# Substitutions in a nanobody modelled against a RelE/ParE family toxin

The target was the toxin component of a bacterial toxin-antitoxin system, from the RelE/ParE family.

Target sequence: MKPLSFHPEIAIDIKGSYNWYEKQLEGLGKEFLYELENGFEAIQNFPNAWANYQYDFKRYILNKFPFSIIYKESNEEIFIIVVMHNSRKPNYWADRII

Starting nanobody, numbered sequentially along the chain: QVQLVESGGGLVQPGGSLRLSCAASGFTISDLTMTWVRQAPGKGPEWIADIDDVEATPRDDSTKGRFTISRDNAKNTLYLQMTSLKPEDTALYYCTAVRIVLTSARLFSDYRGPGTQVTVSS

A model of the two together, with the target as the first chain:
Amino acid sequence: MKPLSFHPEIAIDIKGSYNWYEKQLEGLGKEFLYELENGFEAIQNFPNAWANYQYDFKRYILNKFPFSIIYKESNEEIFIIVVMHNSRKPNYWADRII
Amino acid sequence: QVQLVESGGGLVQPGGSLRLSCAASGFTISDLTMTWVRQAPGKGPEWIADIDDVEATPRDDSTKGRFTISRDNAKNTLYLQMTSLKPEDTALYYCTAVRIVLTSARLFSDYRGPGTQVTVSS
């Protein structure tokens, strides 16, 4: 099972959405975080199971929230590049690509 | 090591005021959503208010306008200013925080202090 690595901006991506959901209903932001953890585990266990996306990345869509995890598997690791709302355009995170 | 430690509780008469403090160590509170919660014996937790980097949000209609959440980032301390206290405000008051932590084992951690008792009685 390959380790996960995270783009430095992932914490900011997640914090904003967490705070927004908590303002809607207390506890909802924590549910969002648990769904993300489940998604990261699913990606790590089955890195090839999810849909192809743009720039040779793959997309895991959360079940209960309109968010996606965008990632790329290499020989050494699984790189998480963005956690984004499903309505966002792919070029939003293009500058994270090296 | 992350810790949250509440203080400022005690016995107060109806109509009185208290200011509760929640001192944080091991992380910077301005990066988090922090919450004041209270729990009376035999009752479930009641979320009073939360504060993040944008605003403070009241959560409980019965304390709205009487209780104000705030923070001092320089002292890394969260506050709850309580006024017009009533016997039904008697409870254990504690703060909570959620920190985004990106490790291979965990995405986030949540923290709770041991609480400070507020007793409103004649």
């Amino acid at each position: 099972m390959k380790p996960l690595s995270f783009h430095p901006e992932i914490a900011i991506d997640i914090k904003g959405s967490y705070n927004w959901y908590e303002k809607q209903l207390e506890g909802l932001g924590k549910e969002f975080l648990y769904e993300l953890e489940n998604g990261f585990e699913a990606i790590q266990n089955f890195p090839n199971a999810w849909a192809n996306y743009q720039y040779d990345f793959k997309r895991y869509i959360l079940n209960k929230f309109p968010f996606s995890i965008i990632y790329k598997e290499s020989n050494e690791e699984i790189f998480i590049i963005v956690v984004m709302h499903n309505s966002r355009k792919p070029n939003y995170w293009a500058d994270r690509i090296i | 090591q992350v810790q949250l430690v509440e203080s400022g509780g005690g016995l107060v008469q109806p109509g009185g005021s208290l200011r509760l403090s929640c001192a944080a160590s091991g992380f910077t509170i301005s990066d988090l959503t922090m919450t004041w919660v209270r729990q009376a014996p035999g009752k479930g937790p009641e979320w009073i208010a939360d504060i993040d980097d944008v605003e403070a949000t009241p959560r409980d209609d019965s304390t709205k306008g009487r209780f104000t959440i705030s923070r001092d980032n320089a002292k890394n301390t969260l506050y709850l200013q309580m006024t017009s206290l009533k016997p039904e405000d008697t409870a254990l008051y504690y703060c909570t925080a959620v920190r985004i932590v990106l490790t291979s084992a965990r995405l986030f951690s949540d923290y709770r202090g041991p609480g400070t008792q507020v007793t409103v009685s004649s």

All structures and binding outcomes described here were computational predictions, not assay measurements.

## 1. R59I/T103M

The best estimate was that R59I/T103M greatly weakened binding, so the starting nanobody remained the working design. In CDR2, Arg59 had hydrogen-bonded to the backbone of target Glu22 and Lys23, whereas CDR3 Thr103 only grazed target Phe6. The mutant could not be placed reliably, plausibly because an isoleucine side chain cannot donate those bonds.

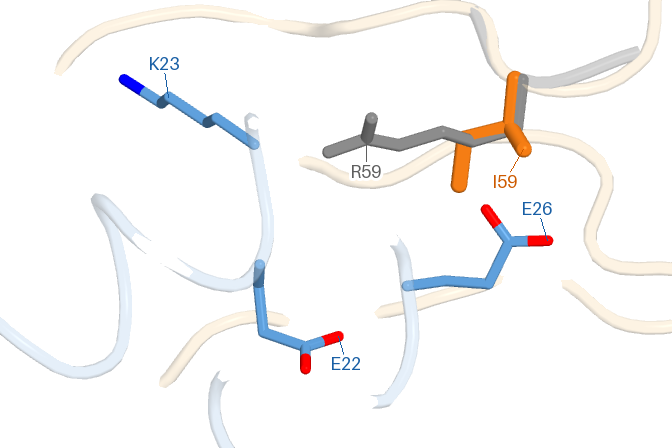
R59I overlaid on the earlier pose near target Glu22, Lys23 and Glu26, with the old side chain gray, the new one orange and target residues blue. Each close-up shows one of several predicted models, with close polar atoms joined by dashes; the text goes by what most predictions agree on, which may be fewer bonds.

## 2. S30G/R106G

Applied to the working design, S30G/R106G yielded a roughly equivalent predicted binder and was not retained. CDR1 position 30 lost a marginal contact with target Lys15, while CDR3 position 106 still brushed target Glu37. Neither original side chain seemed to contribute much.

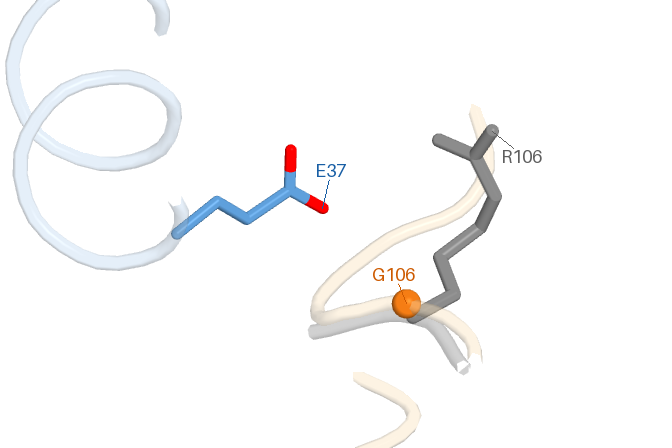
R106G beside target Glu37.

## 3. R59Q/V98M

According to the model, R59Q/V98M likely diminished binding sharply, and it was discarded. Arg59 had bonded to the target backbone and CDR3 Val98 had rested against target Tyr18, but the mutant had no dependable pose. Glutamine may have lacked arginine's reach and charge, or methionine may have crowded the tyrosine.

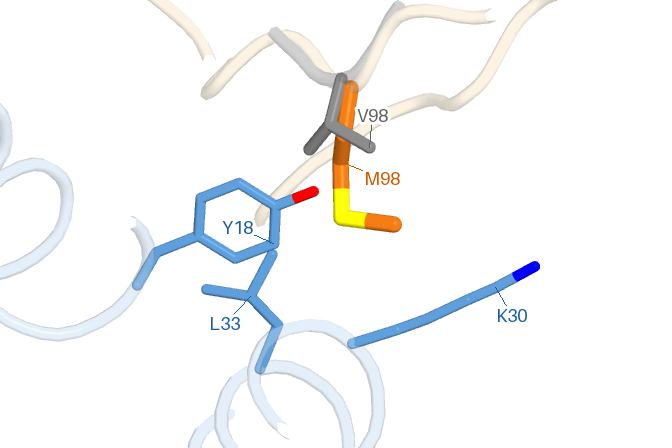
V98M with target Tyr18, Lys30 and Leu33.

## 4. L107W/F108K

With L107W/F108K in place, the modelled binder appeared to fall far below the working design. CDR3 Leu107 and Phe108 had covered a largely hydrophobic helical surface including target Ile14, Leu33, Tyr34, Leu36 and Phe40. No convincing complex formed, perhaps because tryptophan was too bulky or lysine brought charge onto nonpolar residues.

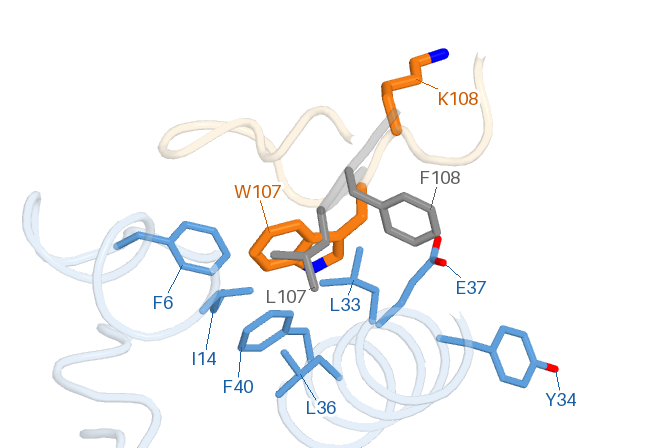
L107W/F108K among target Phe6, Ile14, Leu33, Tyr34, Leu36, Glu37 and Phe40.

## 5. D31W/D53L

D31W/D53L was a large loss for predicted binding and was set aside. Target Lys15 had made a backbone hydrogen bond with CDR1 Asp31 and a salt bridge with CDR2 Asp53. The mutant's placement was uncertain, but two hydrophobic replacements would have deprived that lysine of nearby negative charge.

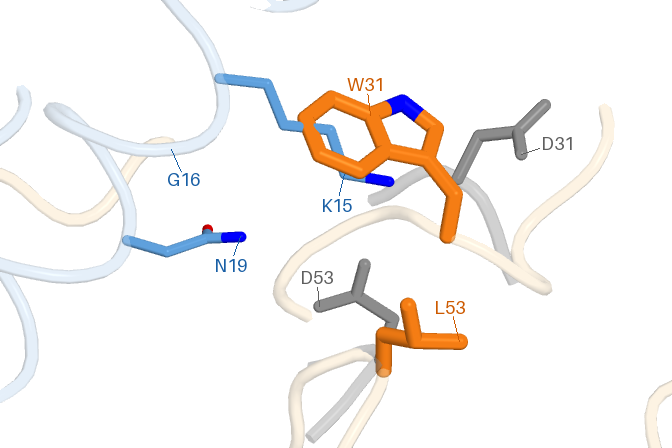
D31W/D53L overlaid on the earlier pose, with target Lys15, Gly16 and Asn19.

## 6. D31R/E55Y

For D31R/E55Y, binding was expected to decrease steeply relative to the working design. Binder Asp31 had engaged target Lys15, and CDR2 Glu55 had formed a salt bridge with target Lys23. No reliable pose emerged. Removing two acids and adding an arginine probably made the binder a poorer match for these lysines.

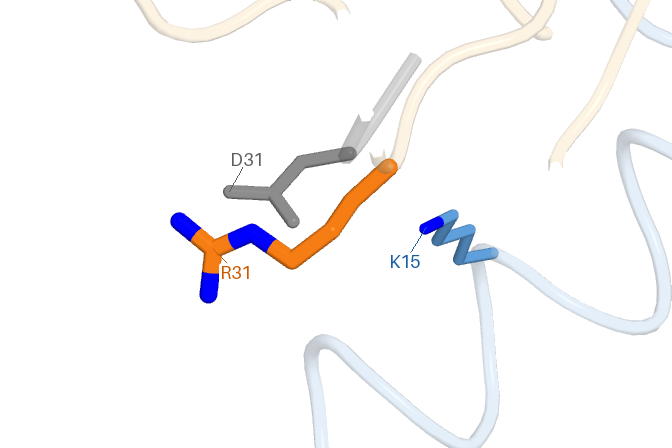
D31R overlaid on the earlier pose, with target Lys15.

## 7. I100Y/D110Q

The prediction was that I100Y/D110Q weakened binding severely, and it was dropped. In CDR3, Ile100 had nestled among target Ala11, Ile14, Lys15 and Leu33, while Asp110 paired with target Lys30. The mutant's contacts could not be assigned. Either crowding by tyrosine or loss of the salt bridge could have been responsible.

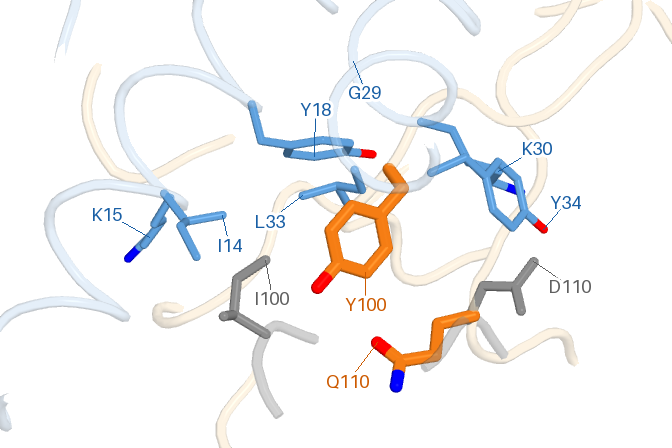
I100Y/D110Q overlaid on the earlier pose, with target Ile14, Lys15, Tyr18, Gly29, Lys30, Leu33 and Tyr34.

## 8. T57F/S104G

Introducing T57F/S104G yielded a tighter predicted binder, which became the working design. CDR2 Phe57 packed against target Lys23, which threonine had only grazed. CDR3 Gly104 lightly touched target Leu4 and Phe6, where serine had made no steady contact, and binder Arg106 gained a salt bridge with target Glu37. The ring may have covered the lysine's aliphatic stem, or glycine may have let the loop settle.

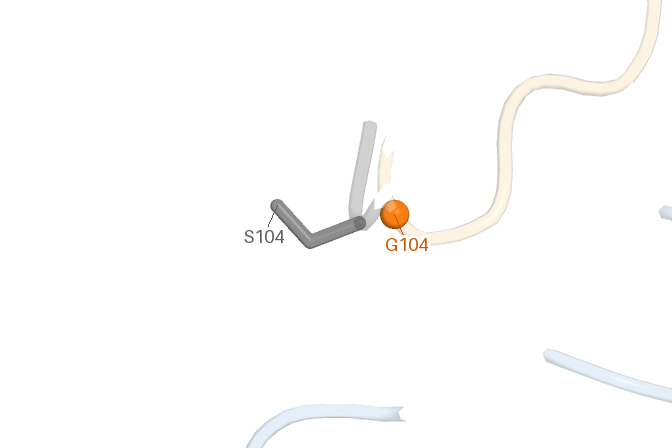
Close-up of S104G in the binder.

## 9. D31I/F57Y

Judging from the model, D31I/F57Y likely had little effect on binding, and it was not kept. Binder Tyr57 preserved the packing against target Lys23, suggesting that either aromatic ring served. Binder Ile31 lost the hydrogen bond to target Lys15, and the bridge from Arg106 to target Glu37 also disappeared, so neither interaction seemed essential.

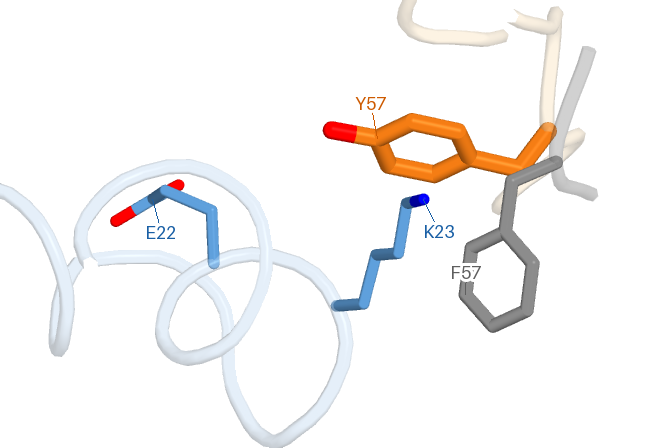
F57Y beside target Glu22 and Lys23.

## 10. A105H/D110W

Carrying A105H/D110W, the binder was predicted to underperform the working design by a wide margin. CDR3 Ala105 had lain close to target Leu4, Glu37, Phe40, Glu41 and Gln44, and Asp110 had paired with target Lys30. The mutant found no well-defined position. Histidine may have lacked room, and tryptophan could not replace the acid's charge.

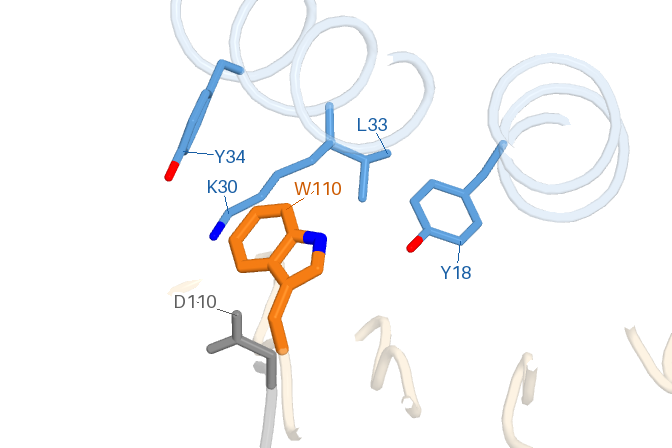
D110W with target Tyr18, Lys30, Leu33 and Tyr34.

## 11. R59N/F108L

R59N/F108L was a major loss for computed binding and was rejected. In the working design, Arg59 bonded to the backbone of target Glu22 and formed a salt bridge with target Glu26, while Phe108 lay against target Leu33, Tyr34 and Glu37. The mutant gave no trustworthy complex, possibly because the smaller replacements fell short of these partners.

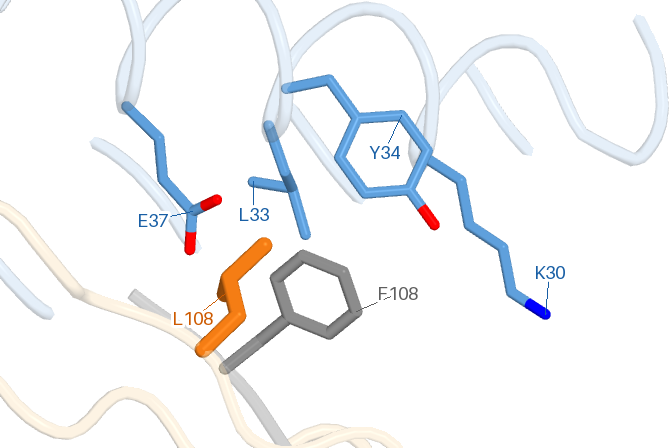
F108L with target Lys30, Leu33, Tyr34 and Glu37.

## 12. V98I/D110E

Once V98I/D110E was introduced, binding was expected to stay about level with the working design, which was left unchanged. Binder Ile98 still packed against target Tyr18, and Glu110 kept the salt bridge with target Lys30. Elsewhere, binder Glu55 gained packing against target Lys23 and binder Arg106 lost its salt bridge. Both mutated positions apparently tolerated an extra carbon when their chemistry was conserved.

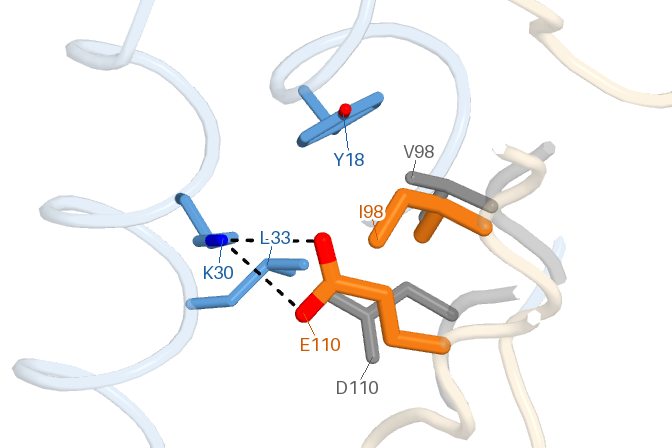
V98I/D110E with target Tyr18, Lys30 and Leu33.

## 13. R59K/D110N

The estimate for R59K/D110N was that it greatly weakened binding, and it was not carried forward. Although both mutations were conservative, no credible pose remained. Lysine may not have reproduced the bonds from binder Arg59 to target Glu22 and Glu26, and asparagine removed the charge facing target Lys30.

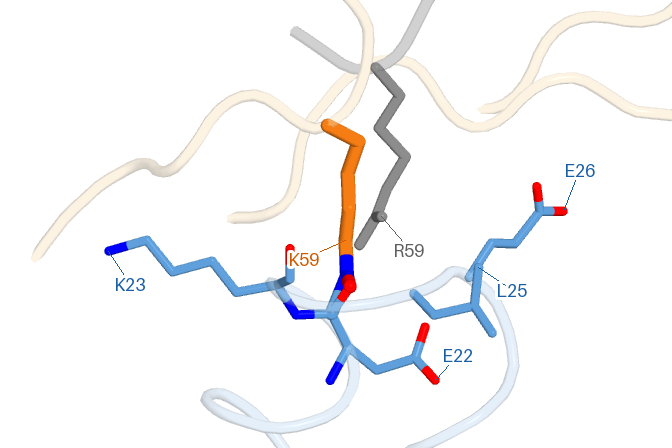
R59K with target Glu22, Lys23, Leu25 and Glu26.

## 14. D52W/L107K

Applying D52W/L107K yielded a looser predicted binder, which was not adopted. CDR2 Asp52 had skimmed target Asn19, whereas Trp52 lay against target Lys15 and Gly16. Binder Lys107 kept its contacts with target Glu37 and Phe40 but exchanged Ile14 and Leu36 for Phe6. The pose shifted, and binder Asp31, Thr33 and Asp53 lost their polar bonds to target Lys15 or Asn19, which probably outweighed the new packing.

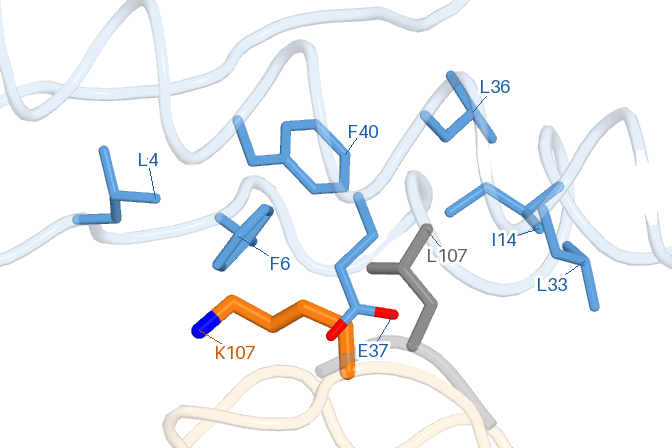
L107K among target Leu4, Phe6, Ile14, Leu33, Leu36, Glu37 and Phe40.

## 15. P58F/L107I

By the model's account, P58F/L107I likely enhanced binding greatly, and this mutant became the working design. CDR2 position 58 made no steady target contact before or after. Binder Ile107 lost target Ile14 but kept Leu36, Phe40 and Glu37, including the backbone hydrogen bond. Binder Glu55 and Ala105 gained packing against target Lys23 and Phe40, respectively. The loops may have seated better, but the contacts did not fully explain so large a gain.

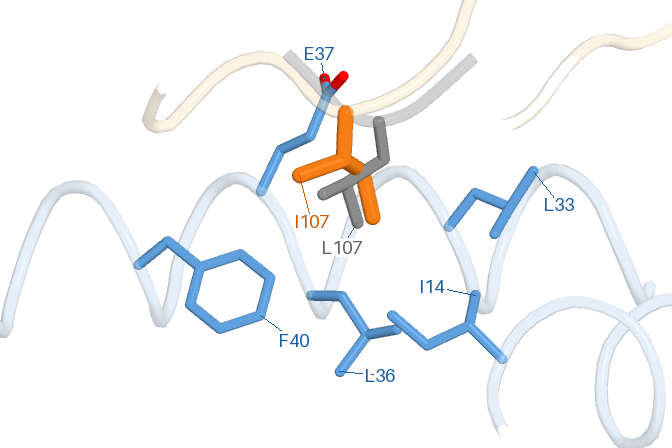
L107I among target Ile14, Leu33, Leu36, Glu37 and Phe40.

## 16. L32A/I100L

With L32A/I100L in place, the modelled binder appeared to outbind the working design and replaced it. Binder Ile100 had contacted target Ile14 and Leu33, whereas Leu100 lay along Ala11, Ile14 and Lys15. CDR1 Ala32 gave up a slight contact with target Lys15, and binder Asp31 lost its bond there, but Asp52 gained packing and a hydrogen bond with target Asn19. Leucine may have fitted this helix better, although neither mutation was tested alone.

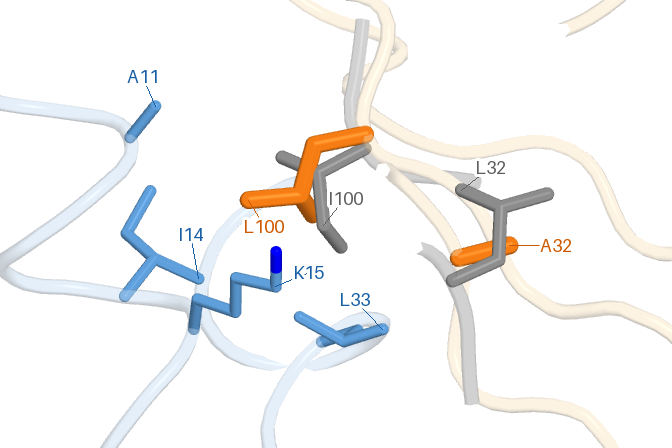
L32A/I100L with target Ala11, Ile14, Lys15 and Leu33.

## Final design and target preferences

The best design carried L32A/T57F/P58F/I100L/S104G/L107I. It was predicted to bind far better than the starting nanobody, with a confidently modelled interface.

Final sequence: QVQLVESGGGLVQPGGSLRLSCAASGFTISDATMTWVRQAPGKGPEWIADIDDVEAFFRDDSTKGRFTISRDNAKNTLYLQMTSLKPEDTALYYCTAVRLVLTGARIFSDYRGPGTQVTVSS

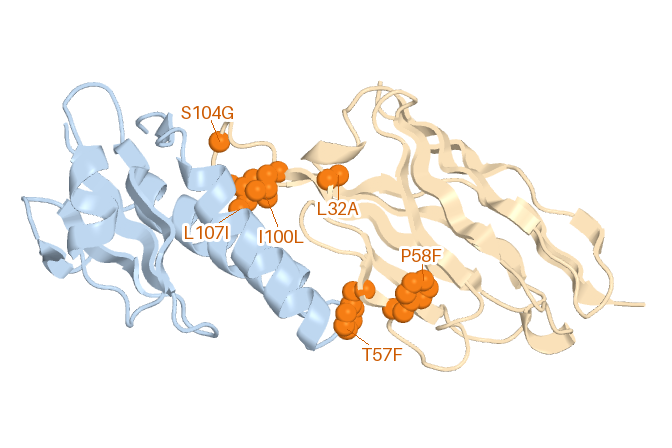
The final complex, with the target pale blue, the binder pale orange and side chains differing from the start as orange spheres.

The predictions favored a hydrophobic CDR3 against the target helices: medium aliphatic residues at binder positions 98, 100, 102 and 107, with Phe108 over target Leu33 and Tyr34. The best design also had small residues at 104 and 105, an aromatic ring at 57 against target Lys23, and Phe58, whose contribution remained unresolved.

Around this core, the predictions favored complementary polar groups. Acids at binder positions 52, 53, 55 and 110 faced target Lys15, Lys23 and Lys30, binder Thr33 bonded to target Asn19, and binder Arg59 engaged target Glu22 and Glu26.

They disfavored mutants that replaced binder Arg59 or Phe108, removed those acids, put large aromatics at 100 or 107, or brought lysine into the hydrophobic patch. Because all mutations were made in pairs, these preferences for individual positions remained inferences.